# Mutating an antibody Fv against HPr

The target is the phosphocarrier protein HPr from Paenibacillus.

Target sequence: MQKTFKITSEDGIHARPATALVNTANKFKSEVFAESGGRKVTMKSILGVLSFGLEPGDTITFLASGEDEAEVMAALEDIMVKEGLGDLHE

Starting Fv, numbered sequentially along each chain: VH: QVQLVQSGAEVKKPGSSVKVSCKASGGTFNDYFIHWVRQAPGQGLEWIGRIILFNDKTNYNQKFKGRATITADKSTSTAYMELSSLRSEDTAVYYCARNTEDDSGVFEYWGQGTLVTVSS VL: QIQLTQSPSSLSASVGDRVTITCSASSSVNAMYWYQQKPGKAPKAWIYYDKKLASGVPSRFSGSGSGTDYTLTISSLQPEDFATYYCQQDDGDSLTFGGGTKVEIK

Here is the predicted structure of the unmutated complex.
Amino acid sequence: MQKTFKITSEDGIHARPATALVNTANKFKSEVFAESGGRKVTMKSILGVLSFGLEPGDTITFLASGEDEAEVMAALEDIMVKEGLGDLHE
Amino acid sequence: QVQLVQSGAEVKKPGSSVKVSCKASGGTFNDYFIHWVRQAPGQGLEWIGRIILFNDKTNYNQKFKGRATITADKSTSTAYMELSSLRSEDTAVYYCARNTEDDSGVFEYWGQGTLVTVSS
Amino acid sequence: QIQLTQSPSSLSASVGDRVTITCSASSSVNAMYWYQQKPGKAPKAWIYYDKKLASGVPSRFSGSGSGTDYTLTISSLQPEDFATYYCQQDDGDSLTFGGGTKVEIK
Repeated sequence: MQKTFKITSEDGIHARPATALVNTANKFKSEVFAESGGRKVTMKSILGVLSFGLEPGDTITFLASGEDEAEVMAALEDIMVKEGLGDLHE
Repeated sequence: QVQLVQSGAEVKKPGSSVKVSCKASGGTFNDYFIHWVRQAPGQGLEWIGRIILFNDKTNYNQKFKGRATITADKSTSTAYMELSSLRSEDTAVYYCARNTEDDSGVFEYWGQGTLVTVSS
Repeated sequence: QIQLTQSPSSLSASVGDRVTITCSASSSVNAMYWYQQKPGKAPKAWIYYDKKLASGVPSRFSGSGSGTDYTLTISSLQPEDFATYYCQQDDGDSLTFGGGTKVEIK
């Protein structure tokens, strides 16, 4: 299961929203990855998520695989919208 | 094996500064956050701040802004916390702590603690 | 910054009792962590992400809660559980601890 977001935040995904995304991903059993610019990192590691240098207009794709993949994807989408980080792109 | 080794105990006068070191061994130094936490005698845990070693960004507990400075020397795998304008209330054990590779909010590895005593 | 209020500040219970410690946040948090600390020692990570037990933590411990209200429960208190327990949150900008709950065995 995957969803792609277009970044709208001037600061990209900085420490506060990155912490929210990573903490949320760690509550679910599914594997969760983020992919952007040819790099793929686990969403369960704050260092990986912070390593993206995202600007408005860039895209990021979340990839979830497991029994609770739909639930973790919904939770991550909610944070993306609530924190004003980006909009669903596809 | 991950270890955090802190500098030795210090006795300071009010108004002075203290700089505590935390040398990390094991693992990759730049992949982690280093946090500083203190505990006054008989009291609870109090977060001072952190440095994100990947990008050198720091965050401080607002209580310590202007007095605490957290730095790192990547060539020696050592983090530092400096606290200025010391008061008797700053008497505490100061810990450095490190998150795991996978868990940013959990302090899995702790230094042995550094007792800083502030007395006139 | 988010304030964490632990209740009770201390308690006494008998071996075999069920013990519940609460942690209330001043605003919603994404995850709650718990630490066990014994006198003279650094704290040990105990519960991750609300309810995930750290390695080696006995199954009599459990965590629960969401949003602002979280609990740590010991289903059958043992003598080795005598310690102070702290909740902790990290919102990415600042990190706070609860005031601690000292658990004493009668």

All structures and outcomes here are computed predictions, untested by experiment.

## 1. VH S104E + VL N30D

VH Ser104 rests against HPr Ile46, while VL Asn30 touches HPr Ala20 and shares a backbone hydrogen bond with Lys27. What happens if both become acidic?

Predicted affinity decreases sharply, and the Fv has no reliable placement. Either new charge could be responsible. The starting design remains the template, the best design so far.

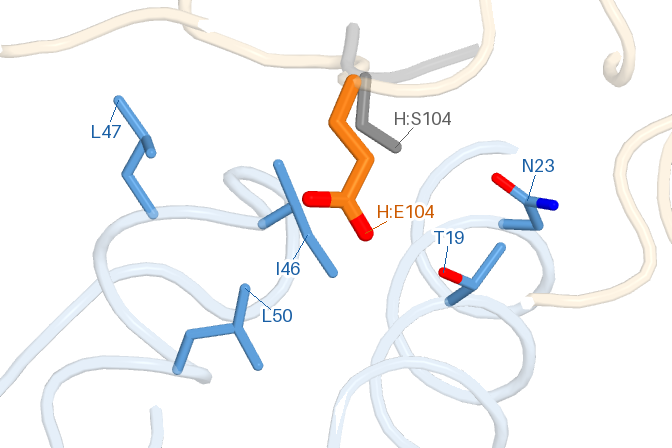
VH S104E overlaid on the template's pose, old side chain gray and new orange, with HPr Thr19, Asn23, Ile46, Leu47 and Leu50 blue. The close-ups each come from a single predicted structure, whose polar contacts are dashed; the text counts only contacts that most of the models share.

## 2. VL D93N

VL Asp93 forms a salt bridge with HPr Arg16. Can a neutral amide take its place?

The mutation is predicted to impair binding severely, leaving the pose uncertain. Asparagine keeps the size but loses the charge, so the ion pair probably matters.

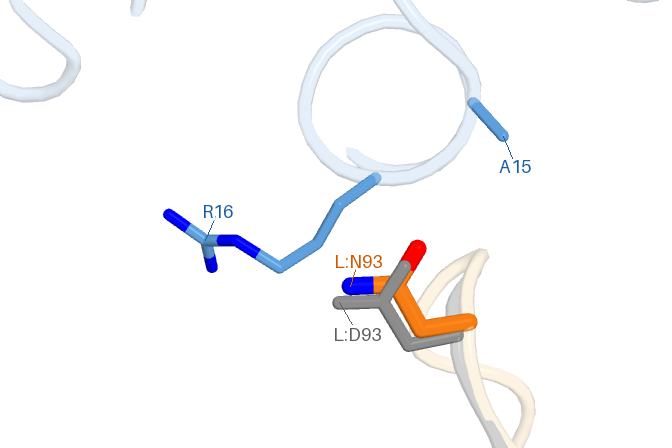
VL D93N beside HPr Ala15 and Arg16.

## 3. VH R50K+D102I

VH Arg50 grazes HPr Ala15, and VH Asp102 brushes HPr Asn26, Lys44 and Ser45. How do lysine and isoleucine fare?

The pair comes out far behind in the prediction, with no dependable pose. Such faint original contacts do not explain the loss.

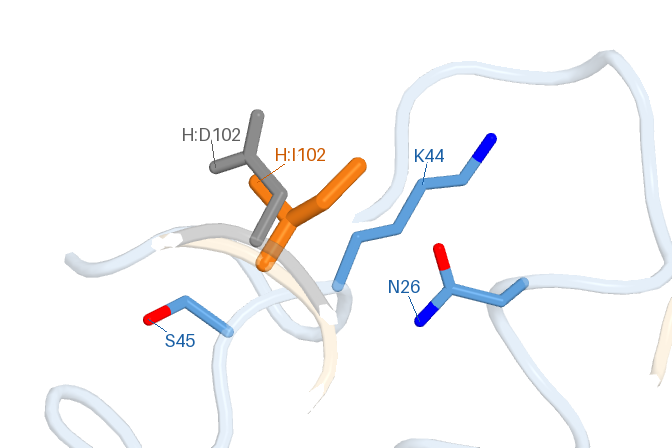
VH D102I overlaid near HPr Asn26, Lys44 and Ser45.

## 4. VL N30F

What does phenylalanine do in place of VL Asn30, which meets HPr Ala20 and Lys27?

It gives a poorer predicted binder whose placement is unclear. The ring may be too bulky for this spot.

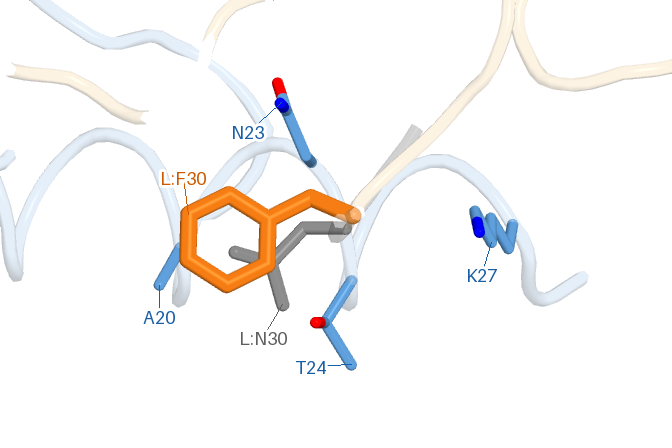
VL N30F among HPr Ala20, Asn23, Thr24 and Lys27.

## 5. VH S104N

VH Ser104 contacts HPr Ile46. Does a larger polar residue make a difference?

Predicted affinity hardly moves, and the template stays. Asparagine keeps that contact and reaches HPr Val22, suggesting spare room but little reward for an amide beside nonpolar groups.

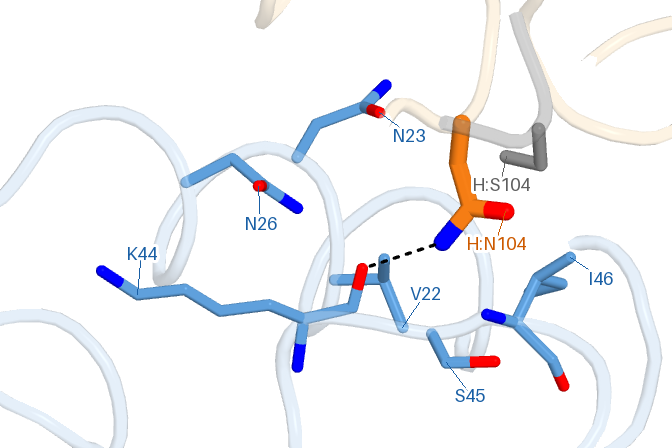
VH S104N with HPr Val22, Ser45 and Ile46.

## 6. VH K57S+F107A

Neither VH Lys57 nor VH Phe107 touches HPr consistently. What follows from shortening both?

The pair is predicted to be harmless, but brings no gain and is not kept. The replacements also lack steady contacts, which probably explains the indifference.

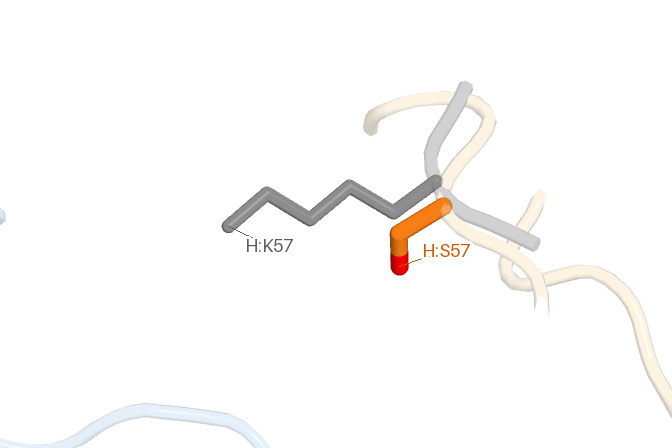
VH K57S, with no HPr residue close enough to draw.

## 7. VH D103Y + VL G92W

VH Asp103 skims HPr Asn26, and VL Gly92 only just reaches HPr Ala15, Arg16 and Thr19. What if both become aromatic?

Predicted affinity increases, and this becomes the template. VH Tyr103 lies against HPr Ile46 and VL Trp92 against HPr Ala15, although VH Phe54 loses HPr Ser51. Covering nonpolar surface is the likely benefit, but neither ring can be credited separately.

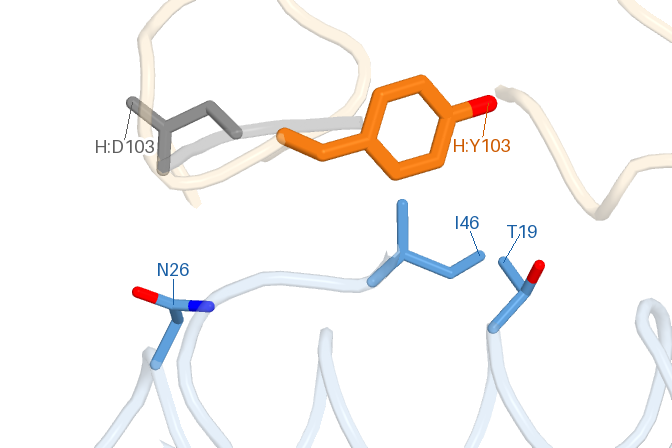
VH D103Y near HPr Thr19, Asn26 and Ile46.

## 8. VL W92Y

VL Trp92 now covers HPr Ala15. How does tyrosine compare?

It is predicted to be harmful. Tyrosine touches HPr Ala15 and Arg16, and VH Glu101 gains a backbone hydrogen bond with HPr Ser45, so the contacts alone do not explain it. Tryptophan's broader ring may cover the surface better.

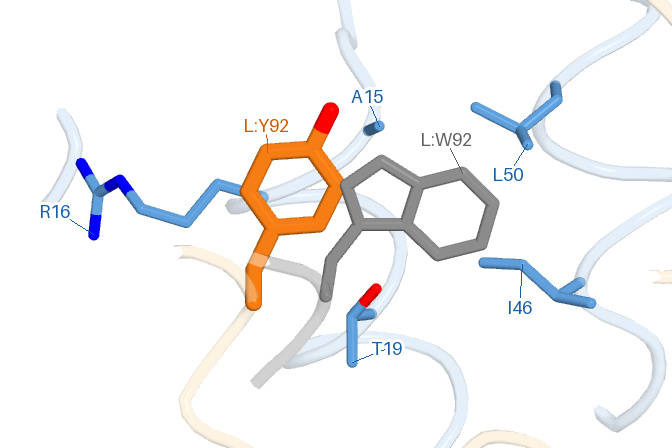
VL W92Y beside HPr Ala15, Arg16 and Thr19.

## 9. VL N30W+W92V

In this template, VL Asn30 hydrogen-bonds to HPr Asn23 besides meeting Ala20 and Lys27, and VL Trp92 sits on HPr Ala15. What if the former grows and the latter shrinks?

Predicted affinity decreases steeply, and no clear binding mode emerges. Crowding at VL 30, lost coverage at VL 92, or both could be the cause.

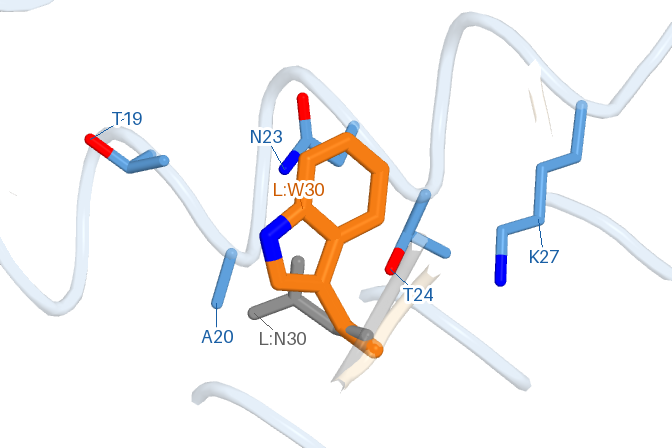
VL N30W overlaid near HPr Ala20, Asn23 and Lys27.

## 10. VH D102N+S104N

VH Asp102 lightly contacts HPr Val22, Asn26 and Lys44 through Ile46, while VH Ser104 now grazes HPr Asn23. What do two asparagines change?

The variant comes out level in the prediction and is set aside. Both make only glancing contacts, and VH Phe54 loses HPr Leu47. The charge at VH 102 appears dispensable.

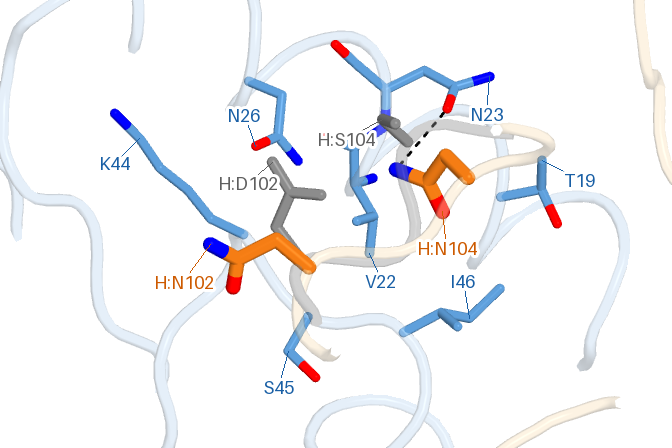
VH D102N+S104N with HPr Val22, Asn23, Asn26, Lys44, Ser45 and Ile46.

## 11. VL A31D+Y33L

VL Ala31 nestles against HPr Asn23, to which VL Tyr33 hydrogen-bonds. How do aspartate and leucine serve here?

They make a far poorer predicted binder, without a trustworthy pose. Leucine lacks the bonding hydroxyl and aspartate puts charge into a close contact, so either might disrupt the fit.

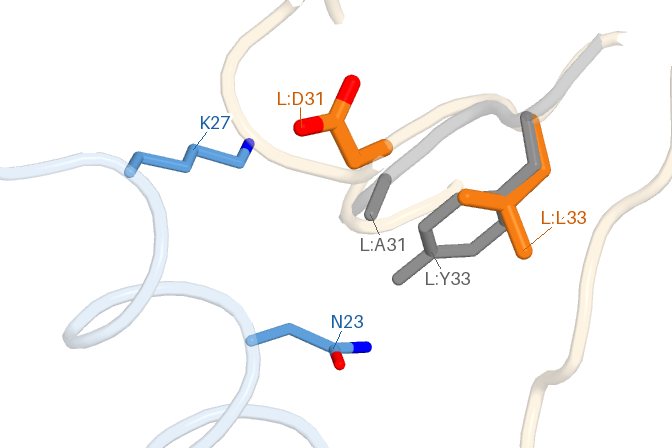
VL A31D+Y33L overlaid beside HPr Asn23 and Lys27.

## 12. VH F33Y + VL N30R

VH Phe33 leans on HPr Ile46 and Leu47, and VL Asn30 bonds with HPr Asn23 and Lys27. What comes of tyrosine and arginine?

Together they are predicted to be very harmful, and the docking is unresolved. The hydroxyl may suit the nonpolar patch poorly, or arginine may be too long.

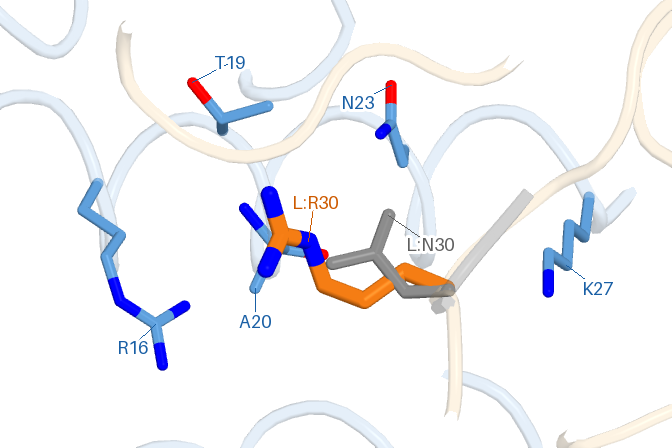
VL N30R overlaid among HPr Arg16, Ala20, Asn23 and Lys27.

## 13. VL N30D

Can aspartate, introduced alone, stand in for VL Asn30 against HPr Ala20, Asn23 and Lys27?

Predicted affinity decreases greatly, with no settled pose. Since the shape is nearly unchanged, the site probably needs a neutral amide or its hydrogen-bond donor, despite the nearby lysine. This mutation could account for step 1.

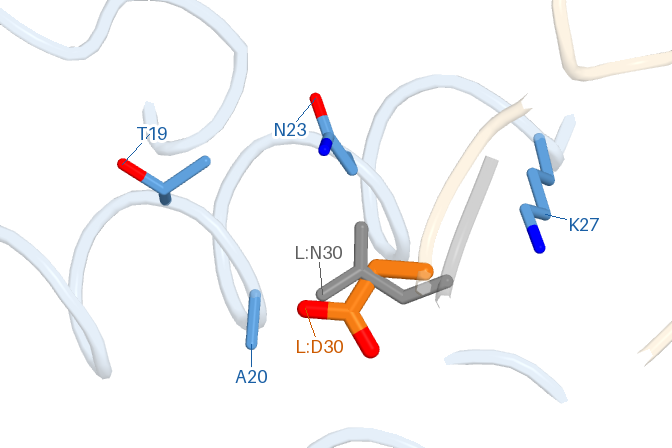
VL N30D overlaid beside HPr Ala20, Asn23 and Lys27.

## 14. VH Y103I + VL Y49L

VH Tyr103 touches HPr Ile46, and VL Tyr49 hydrogen-bonds to HPr Asn26. What if both turn aliphatic?

Predicted binding is about the same, so the template keeps its tyrosines. VH Ile103 makes little contact, but VL Leu49 lies along HPr Asn23, Asn26 and Lys27. VH Asp102 and VL Lys52 gain hydrogen bonds with HPr Asn26, perhaps offsetting the losses.

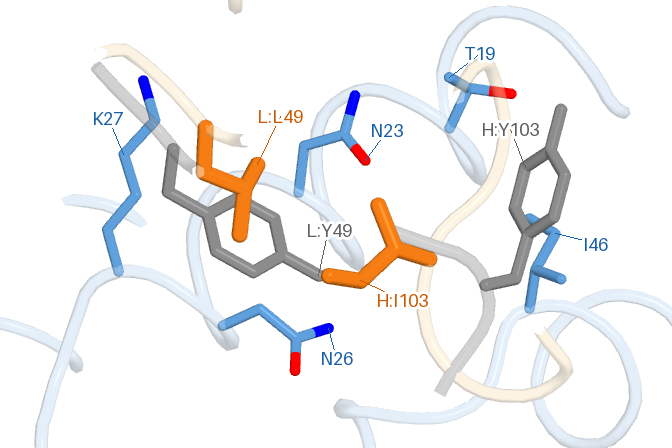
VH Y103I + VL Y49L with HPr Asn23, Asn26, Lys27 and Ile46.

## 15. VH F33Y + VL N30H

Tyrosine again replaces VH Phe33 over HPr Ile46 and Leu47. What if histidine takes VL Asn30's place at HPr Asn23 and Lys27?

This pair is predicted to impair binding heavily, and the Fv cannot be placed reliably. Histidine may not reproduce the amide's geometry, though the tyrosine's share remains unknown.

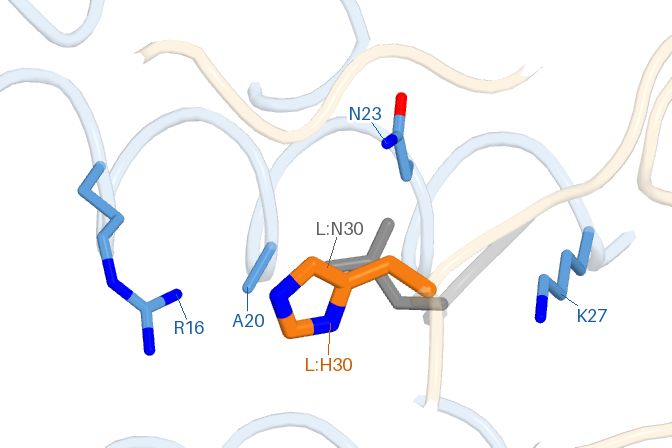
VL N30H overlaid near HPr Arg16, Ala20, Asn23 and Lys27.

## 16. VH G105F

VH Gly105 has no lasting contact with HPr. What does adding a ring do?

It is predicted to improve binding and joins the template. Phenylalanine reaches HPr Thr19, Val22, Asn23 and Ile46, probably filling unused space. VH Ser104 gains a hydrogen bond to the backbone of HPr Ile46, while VL Asn30 loses its bond to HPr Asn23.

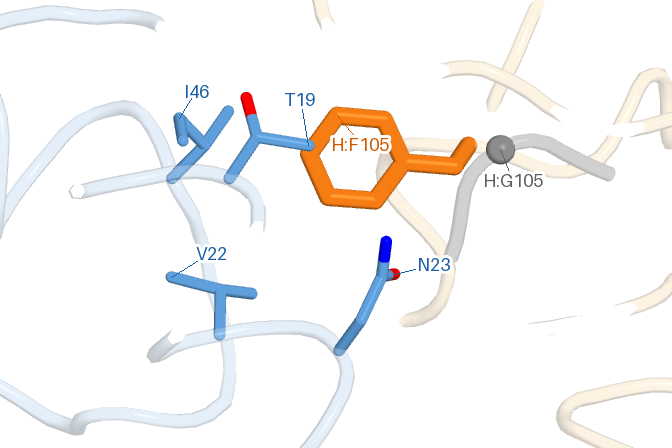
VH G105F among HPr Thr19, Val22, Asn23 and Ile46.

## 17. VL W92Y

VL Trp92 still rests on HPr Ala15. How does tyrosine fare with VH Phe105 present?

It comes out far behind in the prediction, despite touching HPr Ala15 and Thr19. Together with step 8, this suggests a preference for the larger indole ring.

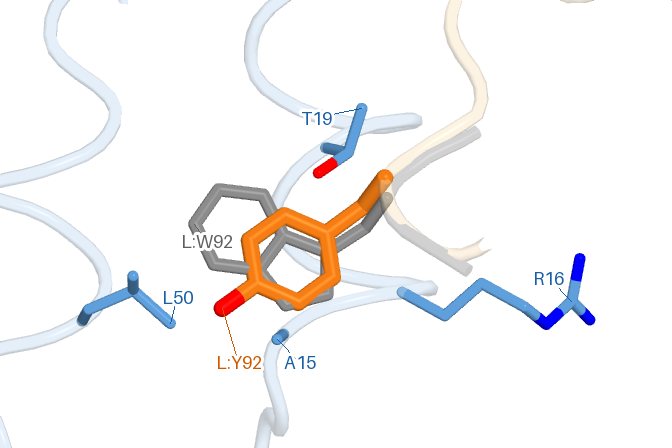
VL W92Y with HPr Ala15, Arg16, Thr19 and Leu50.

## 18. VH S104E + VL Y49L

VH Ser104 bonds to the backbone of HPr Ile46, and VL Tyr49 lies against HPr Asn23 and Asn26. What do glutamate and leucine do together?

Predicted affinity increases greatly, and both are kept. VH Glu104 retains the backbone bond, hydrogen-bonds to HPr Ser45 and reaches Leu47. VL Leu49 adds contact with HPr Lys27. VH Tyr103 and VL Asn30 gain hydrogen bonds to HPr Asn23, while VH Phe105 leaves HPr Val22 and Asn23.

A carboxylate plausibly suits the start of the helix at HPr Ile46, where backbone NH groups lack partners, but neither mutation is tested alone.

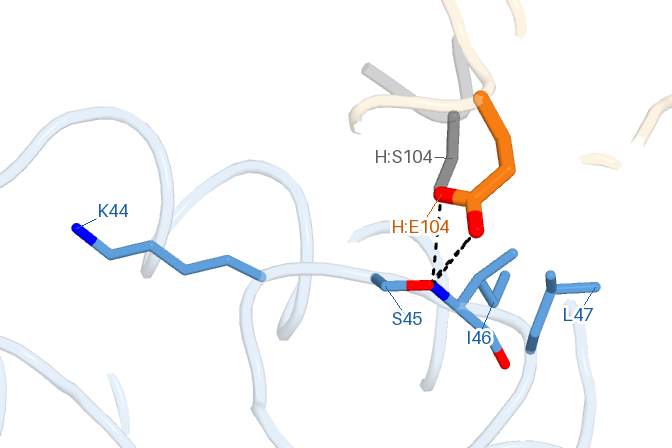
VH S104E beside HPr Lys44, Ser45, Ile46 and Leu47.

## What HPr wants from a binder

The best design carries VH D103Y+S104E+G105F and VL Y49L+G92W, and is a far better predicted binder than the start.

Its sequence: VH: QVQLVQSGAEVKKPGSSVKVSCKASGGTFNDYFIHWVRQAPGQGLEWIGRIILFNDKTNYNQKFKGRATITADKSTSTAYMELSSLRSEDTAVYYCARNTEDYEFVFEYWGQGTLVTVSS VL: QIQLTQSPSSLSASVGDRVTITCSASSSVNAMYWYQQKPGKAPKAWIYLDKKLASGVPSRFSGSGSGTDYTLTISSLQPEDFATYYCQQDDWDSLTFGGGTKVEIK

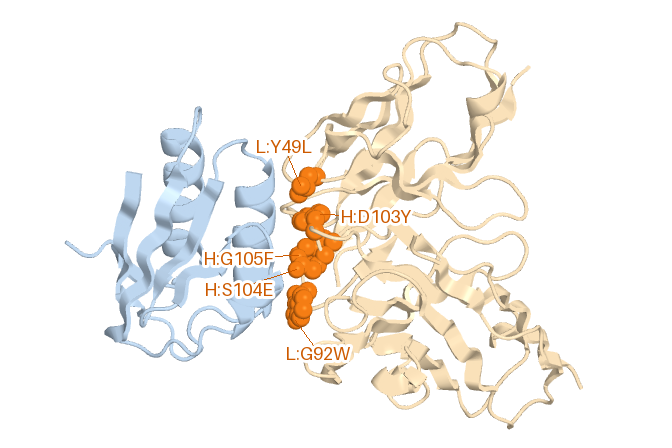
The final complex, with HPr pale blue, the Fv pale orange and mutated side chains as orange spheres.

The predictions favor aromatic cover over HPr Ala15, Thr19, Ile46, Leu47 and Leu50, supplied by VH Phe33, VH Phe105 and VL Trp92. Around HPr Asn23 they favor hydrogen-bonding groups at VL Asn30, VL Tyr33 and VH Tyr103, with a small residue at VL 31. Acidic VL Asp93 pairs with HPr Arg16, as the unmutated VL Asp50 does with HPr Lys27. VH Glu104 and VL Leu49 are favored as a pair.

They disfavor neutralizing VL Asp93, shrinking VL Trp92, and putting charge or bulk at VL 30. VH F33Y, VH R50K+D102I and VL A31D+Y33L also warrant caution, although their predicted losses come only from paired mutations.